The target is a TerB family tellurite resistance protein from Mediterraneibacter, or possibly one domain of it. Its site is a largely helical surface where aliphatic and aromatic side chains lie among charged ones.

Target sequence: MTQKEKESYLQAMLYVARIDGERDAEESESIRKFAQKLKLENADQKIRHLSKELCEGKELRDVLSGIQDRNKKLILIYELVLLACVDGHYSSEENDALRRICAILYVEFEKLREIRDLVKEYCEFRRHAEYVLERKVVLQQILQELKQ

Starting design, a 78-residue minibinder: MSEEQRKKFLVLLGFELINRIFIVSGKSEASKLFIGEEEKALFRKIRKKVKELPPDASDEEIQDVVLDEVAKFYIINL

Computed backbone of the complex, before any changes:
């Protein structure tokens, strides 16, 4: 991904985080972790600058304009849905914002539904990870399948 | 459990997520993911990323890397 595309992703996340008001600590941490995953230099400074542009009225179409590749659009929508679900609640306001983003990106609403279902399974799996890790009986069979 | 066994177990949890996604989406042949060249490449990419994590990376950090790569693979290819 180019630096411009990384900034567009980050700014879209900041946009969604502000939908219900000021972003909370969980959303702020998720956004920092995302910037770190992208290996953005000066992430805190970038976050402040991109947030300022949104406060000054930068339009959602302009935030998204640099993202043309379908795969990059789908990954963005995934990251936005994941962010919206970080506190365990996916609000109707966040859903409306994601539908607008899909419309701007020319991504079908059925794909948004598929991504939402995937993220729901992701979040449920994370909450139950300790249960899966405690199933020691299955571990040996799984490890044999991974032997090369 | 050794660190190598722990990392292998967390990779397997990621492939369990693939199976759950396929079931929910109505695609019942998730087990074929371990056979195809794209799936083998995904597995190698995941192992490389997990090896690049610090030695003191938590189980949650390893799981997040695995689940994130699996989710992206599904979104793009399936």
């Amino acid at each position: 991904m180019t630096q411009k595309e990384k900034e567009s992703y980050l700014q879209a996340m900041l946009y969604v985080a502000r939908i219900d008001g000021e972003r909370d600590a969980e959303e702020s941490e998720s956004i920092r972790k995302f910037a770190q995953k992208l290996k953005l230099e000066n992430a805190d400074q970038k976050i402040r600058h991109l947030s300022k542009e949104l406060c000054e009225g930068k339009e959602l179409r302009d935030v998204l304009s640099g993202i043309q590749d379908r795969n990059k659009k789908l990954i963005l929508i995934y990251e936005l849905v994941l962010l919206a679900c970080v506190d365990g609640h996916y609000s109707s306001e966040e859903n409306d914002a994601l539908r607008r983003i899909c419309a701007i990106l020319y991504v079908e609403f059925e794909k948004l539904r598929e991504i939402r279902d995937l993220v729901k399974e992701y979040c449920e799996f994370r909450r139950h990870a300790e249960y899966v890790l405690e199933r020691k009986v299955v571990l040996q069979q799984i490890l044999q399948e991974l032997k090369q | 459990m050794s660190e190598e066994q722990r990392k292998k177990f967390l990779v397997l949890l990621g492939f369990e997520l693939i199976n759950r996604i396929f079931i929910v989406s109505g695609k019942s042949e998730a087990s074929k993911l371990f056979i195809g060249e794209e799936e083998k490449a995904l597995f190698r990419k995941i192992r490389k990323k997990v090896k690049e994590l610090p030695p003191d990376a938590s189980d949650e950090e390893i799981q997040d890397v695995v689940l994130d790569e699996v989710a992206k693979f599904y979104i793009i290819n399936l």

All structures and outcomes here are computed, not measured, with each effect obtained by comparing how well the predicted interfaces score.

The binder starts with helices 1 and 4 against the target, combining nonpolar packing with salt bridges to target Lys37, Glu79, Glu121 and Arg126. Each round makes substitutions in the binder and is compared with the reference, the best design so far.

What happens with Arg20Lys, in helix 1, where the arginine forms a salt bridge with target Glu121? The score is essentially unchanged, and the starting design remains the reference. The lysine finds no lasting partner and the binder shifts, losing its Glu60 bridge to target Arg126 while its Gln63 and Asp64 reach target Phe125 and Tyr122. The gains may offset the losses.

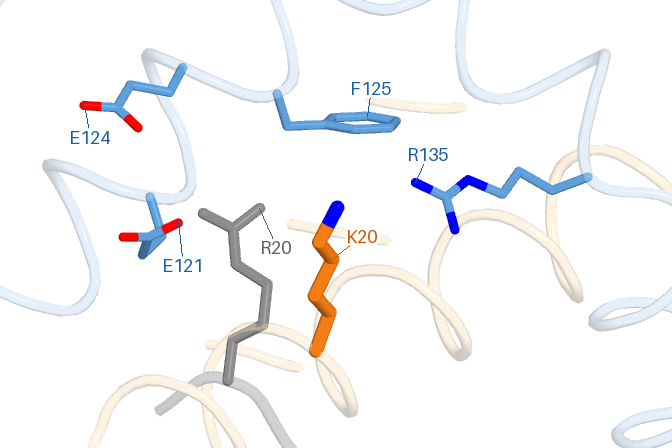
Arg20Lys near target Glu121, Glu124 and Phe125, with the old side chain gray, the new one orange and target residues blue. In every panel, a dashed line is a polar contact in that particular model; the discussion ignores those that don't recur across predictions.

How does Leu12Val fare, at a helix 1 position with no stable target contact? The predicted effect is neutral, so it is not kept. The valine lies against target Leu139 and Leu143, and binder Glu16 also reaches Leu139, but these additions apparently contribute little.

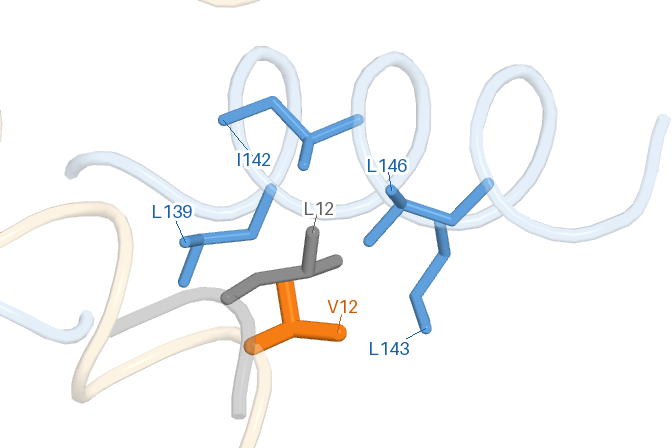
Leu12Val with target Leu139, Ile142 and Leu143.

What does Ile76Glu do in helix 4, where the isoleucine rests on target Asn71 and Ile75? It is disfavored by the calculation and discarded. The binder can no longer be placed reliably, so new contacts cannot be read. A carboxylate is probably costly to bury against a target isoleucine.

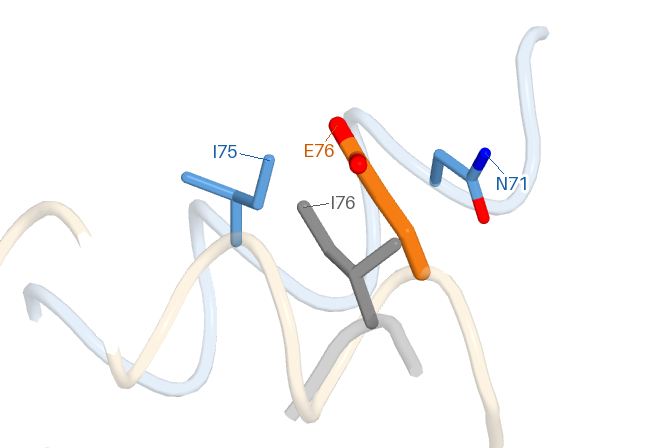
Ile76Glu with target Asn71 and Ile75.

How do Phe43Tyr, Asp56Asn and Ile76Ser behave together? Binder Phe43, in helix 3, and Asp56, in a loop, have no regular target partners, while Ile76 covers target Asn71 and Ile75. The combination is inferior by the score and is dropped. Again the binding arrangement is uncertain. Losing nonpolar bulk at position 76 is a plausible cause, though the other substitutions could contribute.

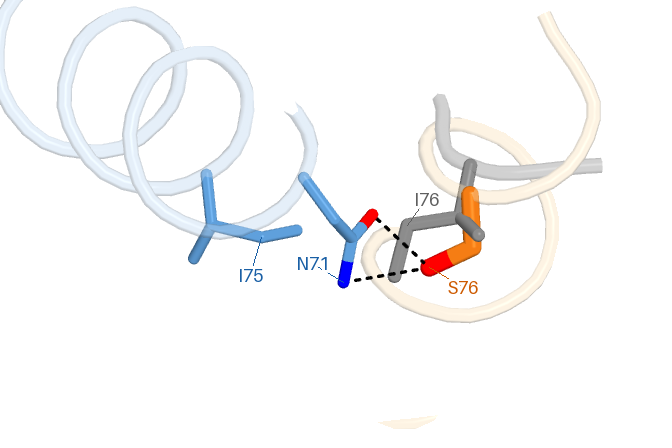
Ile76Ser with target Asn71 and Ile75.

What follows from Ile21Tyr and Ser25Lys in helix 1, with Ala71Met in helix 4? Beforehand, Ile21 contacts target Leu118, Ser25 has no consistent partner, and Ala71 meets target Tyr78. The modelled interaction gets much stronger, and this design becomes the reference.

The binder repositions, with Tyr21 on target Phe125, Lys25 grazing target Glu121, and Met71 spanning target Tyr78, Leu118 and Tyr122. Binder Ile18 and Phe22 gain target Tyr122 and Glu121, respectively, and the backbone of binder Ile75 hydrogen bonds to target Lys111. Binder Tyr74 and Ile75 leave target Leu118, and the bridge from binder Glu60 to target Arg126 breaks. Larger side chains may fill the interface better, but no single substitution can take the credit.

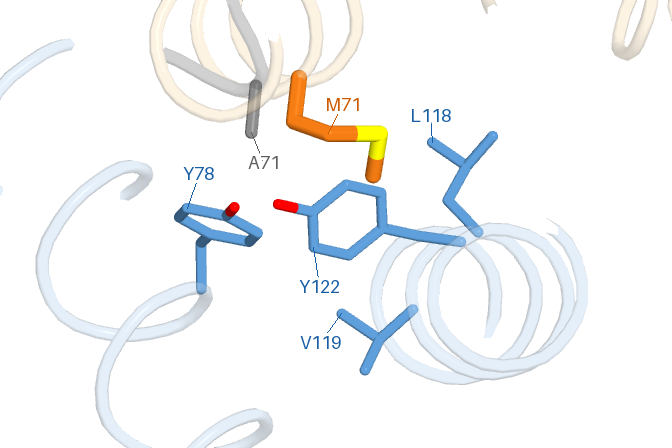
Ala71Met with target Tyr78, Leu118, Val119 and Tyr122.

What is the effect of Leu13Gln, in helix 1, where the leucine now sits against target Leu139? The calculation shows no real preference, and leucine stays. Glutamine only brushes target Lys136, which suggests that the original nonpolar contact adds little in this arrangement.

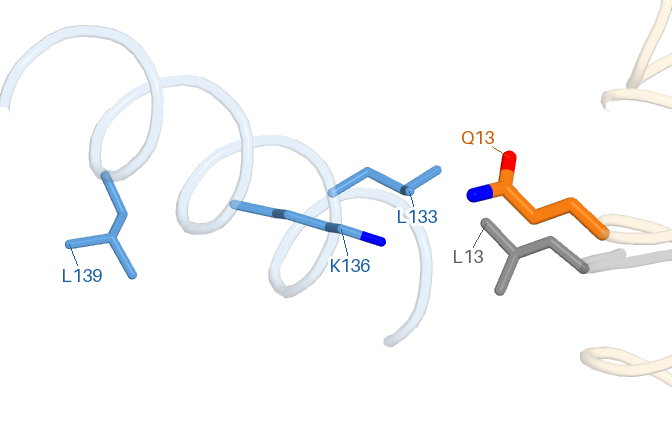
Leu13Gln with target Leu133, Lys136 and Leu139.

How does Ile76Lys compare with the isoleucine that lies on target Asn71 and Ile75? It is expected to reduce affinity greatly and is rejected. No dependable placement emerges. Since glutamate also fares badly here, the likely problem is loss of hydrophobic packing, whichever charge replaces it.

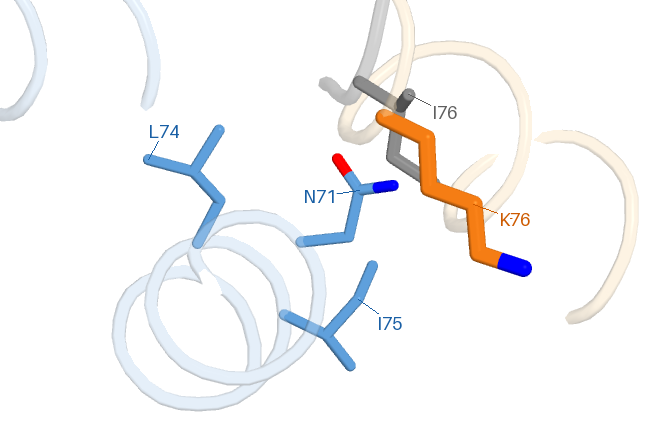
Ile76Lys with target Asn71, Leu74 and Ile75.

What comes of combining Leu10Phe, Leu67Lys and Leu78Ile? Binder Leu10, in helix 1, skims target Leu139; Leu67, in helix 4, contacts target Tyr122, Phe125 and Arg126; and the backbone of the terminal Leu78 hydrogen bonds to target Lys111. The predicted effect is negative, and the reference stands.

In a shifted complex, binder Phe10 has no firm contact, Ile78 only grazes target Lys111, and Ile18 leaves target Tyr122. Binder Lys67 keeps target Tyr122 and hydrogen bonds to target Tyr78, but gives up Phe125 and Arg126. The new bond may not repay the lost packing, although the substitutions cannot be judged separately.

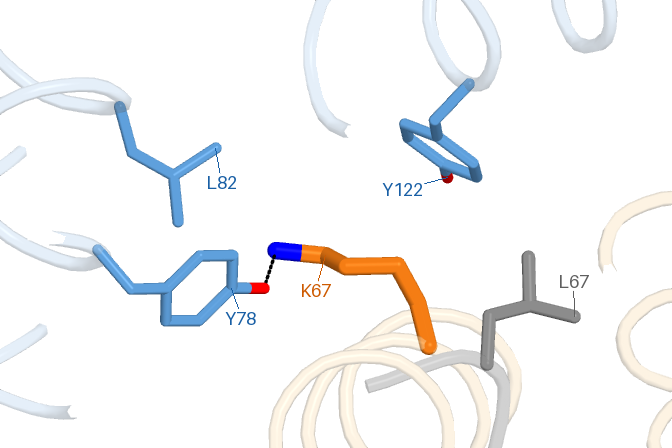
Leu67Lys with target Tyr78, Leu82 and Tyr122, the old binder superimposed on the new pose.

What does Leu67Phe do alone, replacing that same leucine against target Tyr122, Phe125 and Arg126? It is strongly favored by the calculation and joins the reference. Phenylalanine keeps the same partners, while binder Leu17 gains target Leu133 and binder Phe22 gains target Tyr122. A broad, flat ring probably fits these aromatic neighbors more fully and helps seat helix 1 beside them.

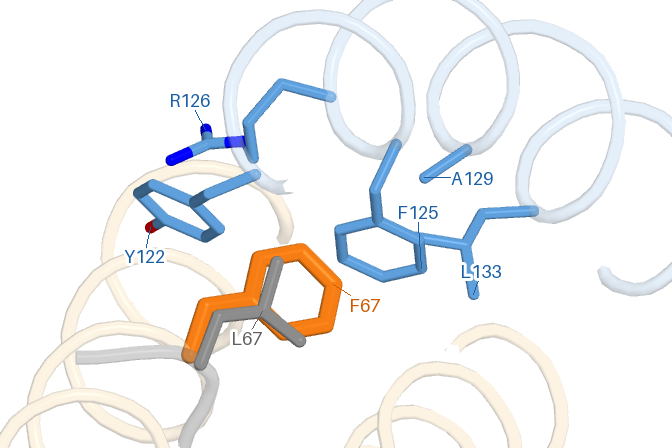
Leu67Phe with target Tyr122, Phe125, Arg126 and Leu133.

How does the design respond to Ile18Leu, Phe67Glu and Ile75Phe? Binder Ile18 contacts target Tyr122 and Phe125, Phe67 contacts both of those and target Arg126, and binder Ile75, in helix 4, nestles among target Leu74, Tyr78 and Ile115. The result is far inferior by the score and is set aside. The prediction gives no trustworthy arrangement. A charge in the aromatic patch is a likely liability, even near an arginine, but altered shapes at positions 18 and 75 could also matter.

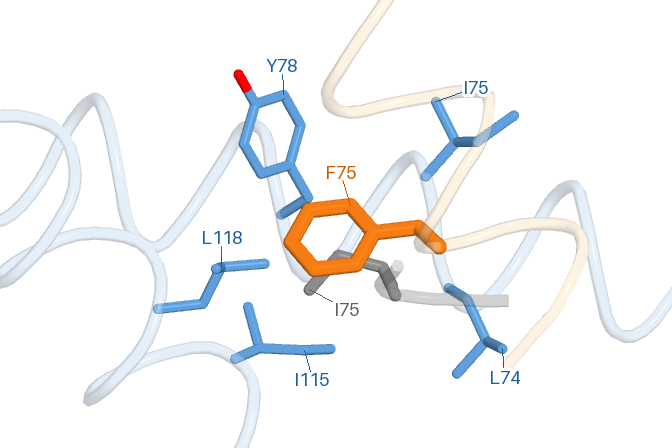
Ile75Phe with target Leu74, Ile75, Tyr78, Ile115 and Leu118.

What about Gln63Met, in helix 4, where the glutamine leans on target Leu133? The modelled interaction stays about as strong, and glutamine is retained. Methionine reaches the same leucine, but binder Leu13 and Leu17 lose it, so one contact may simply substitute for others.

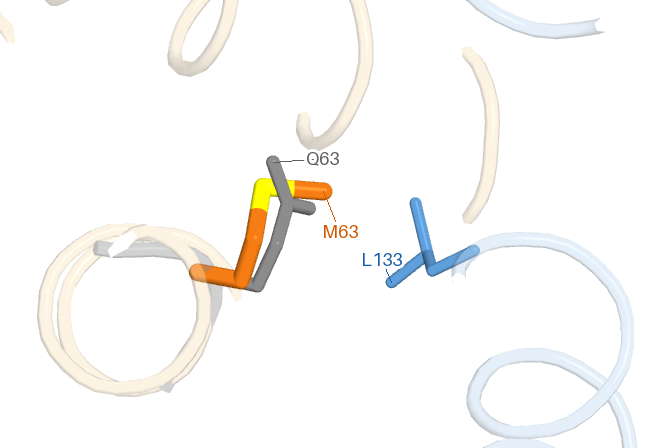
Gln63Met with target Leu133.

What happens with Met1Ile, at the binder's N-terminus, which has no persistent target contact? The calculation disfavors it, so methionine stays. Isoleucine has no stable partner either, and the contacts do not explain the result.

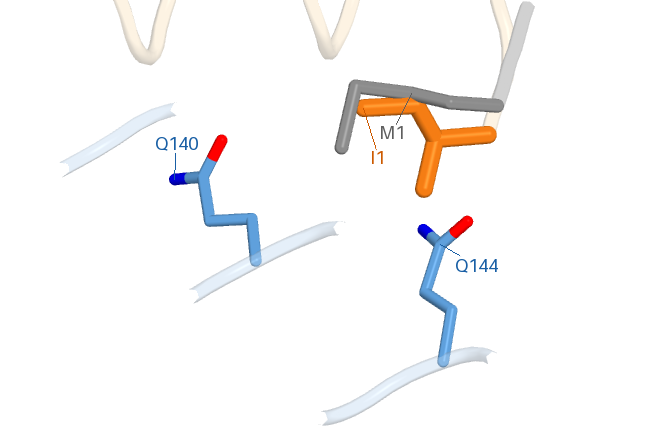
Met1Ile with target Gln140 and Gln144.

How does Tyr21Arg fare, where the helix 1 tyrosine lies on target Phe125? The modelled interaction gets much weaker, and the substitution is dropped. Arginine still reaches Phe125, but binder Leu17 loses target Leu133 and the binder's loop residue Lys27 loses target Glu121. A flexible, charged side chain may support the surrounding packing less well than a ring.

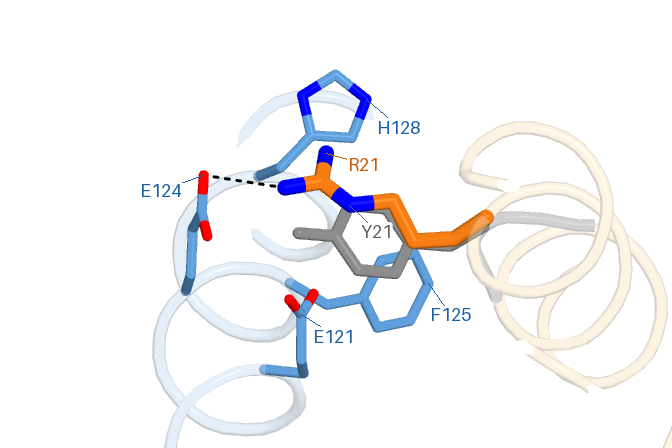
Tyr21Arg with target Glu121, Glu124, Phe125 and His128.

And what of Tyr21Lys, replacing the same ring on target Phe125? Its predicted effect is strongly negative, leaving tyrosine in place. Lysine also touches Phe125, while binder Ile18 and Lys27 part from target Tyr122 and Glu121, respectively. Despite the nearby target glutamates, positive charge seems a poor exchange for aromatic surface.

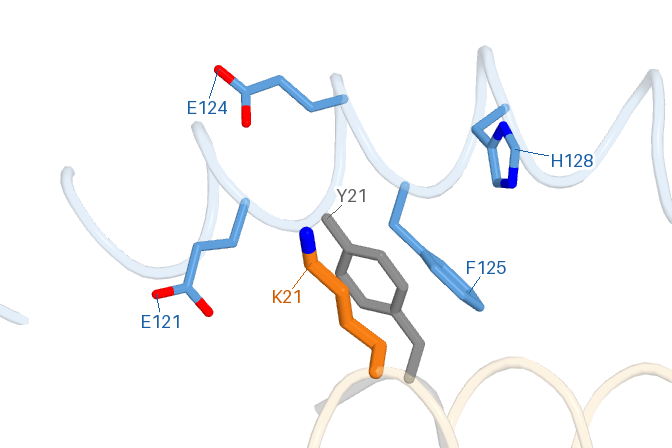
Tyr21Lys with target Glu121, Glu124, Phe125 and His128.

What results from Tyr21Ile, Lys25Arg and Gln63Met together? The old residues lie on target Phe125, skim target Glu121 and rest on target Leu133, respectively. This set is expected to reduce affinity and is not adopted. Each replacement keeps its partner, but binder Leu13 and Leu17 leave target Leu133, and binder Lys27 leaves target Glu121. Gln63Met is neutral alone, so loss of the ring is a reasonable suspect, though Lys25Arg is not excluded.

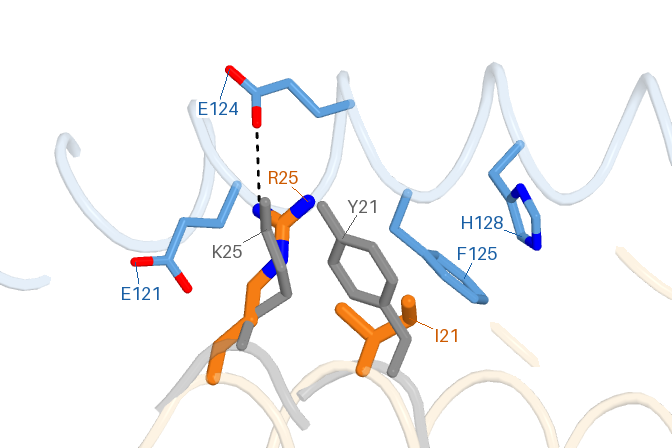
Tyr21Ile and Lys25Arg with target Glu121, Glu124, Phe125 and His128.

How do Met1Asn, Phe9Tyr and Gln63Met act as a group? Neither binder Met1 nor Phe9, in helix 1, holds a regular target contact, while Gln63 meets target Leu133. The score scarcely moves, and none is carried forward. Asn1 remains unengaged, Tyr9 brushes target Leu143, and Met63 stays on target Leu133, consistent with some tolerance at the interface's edge.

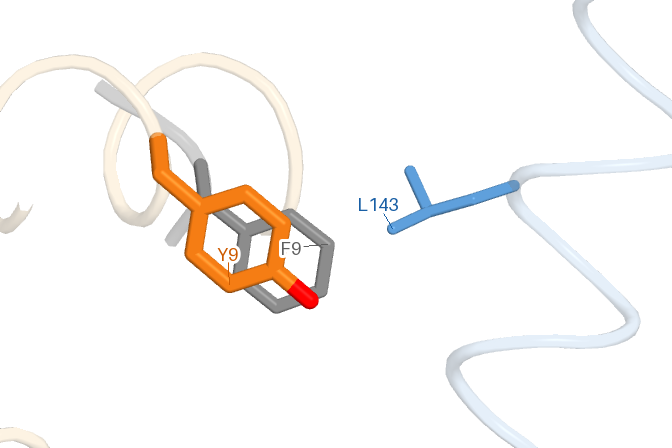
Phe9Tyr with target Leu143.

What does Glu29Val do in helix 2, where the glutamate has no lasting target partner? It is superior by the score and becomes part of the reference. Valine has no such partner either. However, binder Lys27 moves from target Glu121 to Leu118, binder Tyr74 also reaches target Leu118, and binder Leu78 meets target Glu114. The benefit is presumably indirect, perhaps through a small adjustment of the neighboring loop.

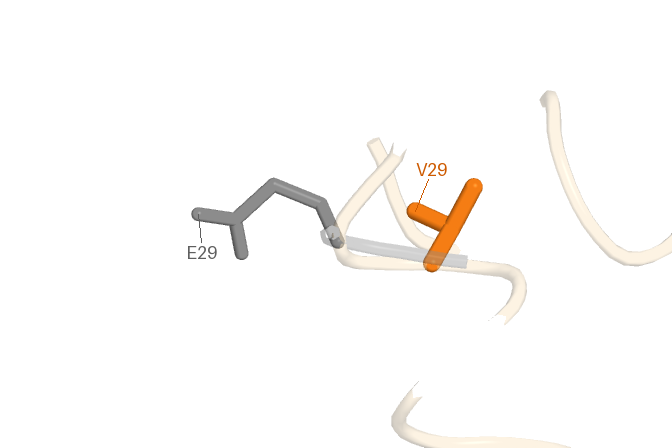
Glu29Val, with no target residue close enough to be drawn.

What follows from Leu17Phe, in helix 1, where the leucine fits against target Phe125, Ala129 and Leu133? The calculation strongly disfavors it, and leucine is kept. The binder shifts, putting the new ring on target Leu118, Glu121, Tyr122 and Phe125. Binder Tyr21 gains target Leu118 and Glu121, and binder Met71 gains target Val119, but binder Ile18 loses target Tyr122 and Phe125, and binder Leu13 loses target Lys136. The ring may be too bulky for the leucine's place, forcing a poorer overall fit.

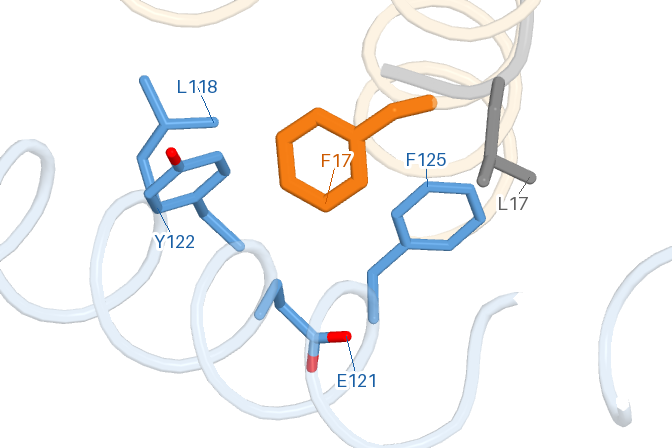
Leu17Phe with target Leu118, Glu121, Tyr122 and Phe125, the old binder superimposed on the new pose.

The best design overall carries Ile21Tyr, Ser25Lys, Glu29Val, Leu67Phe and Ala71Met. It is far superior to the start by the score, and its interface is predicted with confidence.

Final sequence: MSEEQRKKFLVLLGFELINRYFIVKGKSVASKLFIGEEEKALFRKIRKKVKELPPDASDEEIQDVVFDEVMKFYIINL

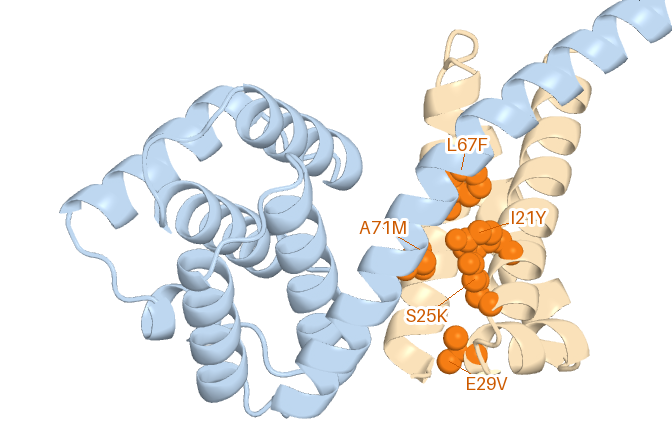
The final complex, with the target pale blue, the binder pale orange and side chains that differ from the start as orange spheres.

The predictions favor a binder that covers the target's nonpolar surface with well-fitted side chains from helices 1 and 4. Around target Tyr122 and Phe125, they favor aromatic rings at binder positions 67 and 21, alongside Ile18 and Phe22, with leucine at 17 reaching target Ala129 and Leu133. Binder Met71 spans target Tyr78, Leu118 and Tyr122, though its contribution is never isolated. Binder Ile75 lies among target Leu74, Tyr78, Ile115 and Leu118, and position 76 appears to need a hydrophobic side chain such as isoleucine against target Asn71 and Ile75.

Salt bridges from binder Glu52, Asp64 and Asp68 to target Lys39, Arg126 and Lys37, respectively, border this core but are untested. Away from direct contact, valine is favored over glutamate at binder position 29.

The calculations argue against charges at binder positions 21 and 76, probably also at 67, and against phenylalanine at 17. Extra contacts at the edge bring little predicted benefit, and added bulk seems to help only where the target has room for it.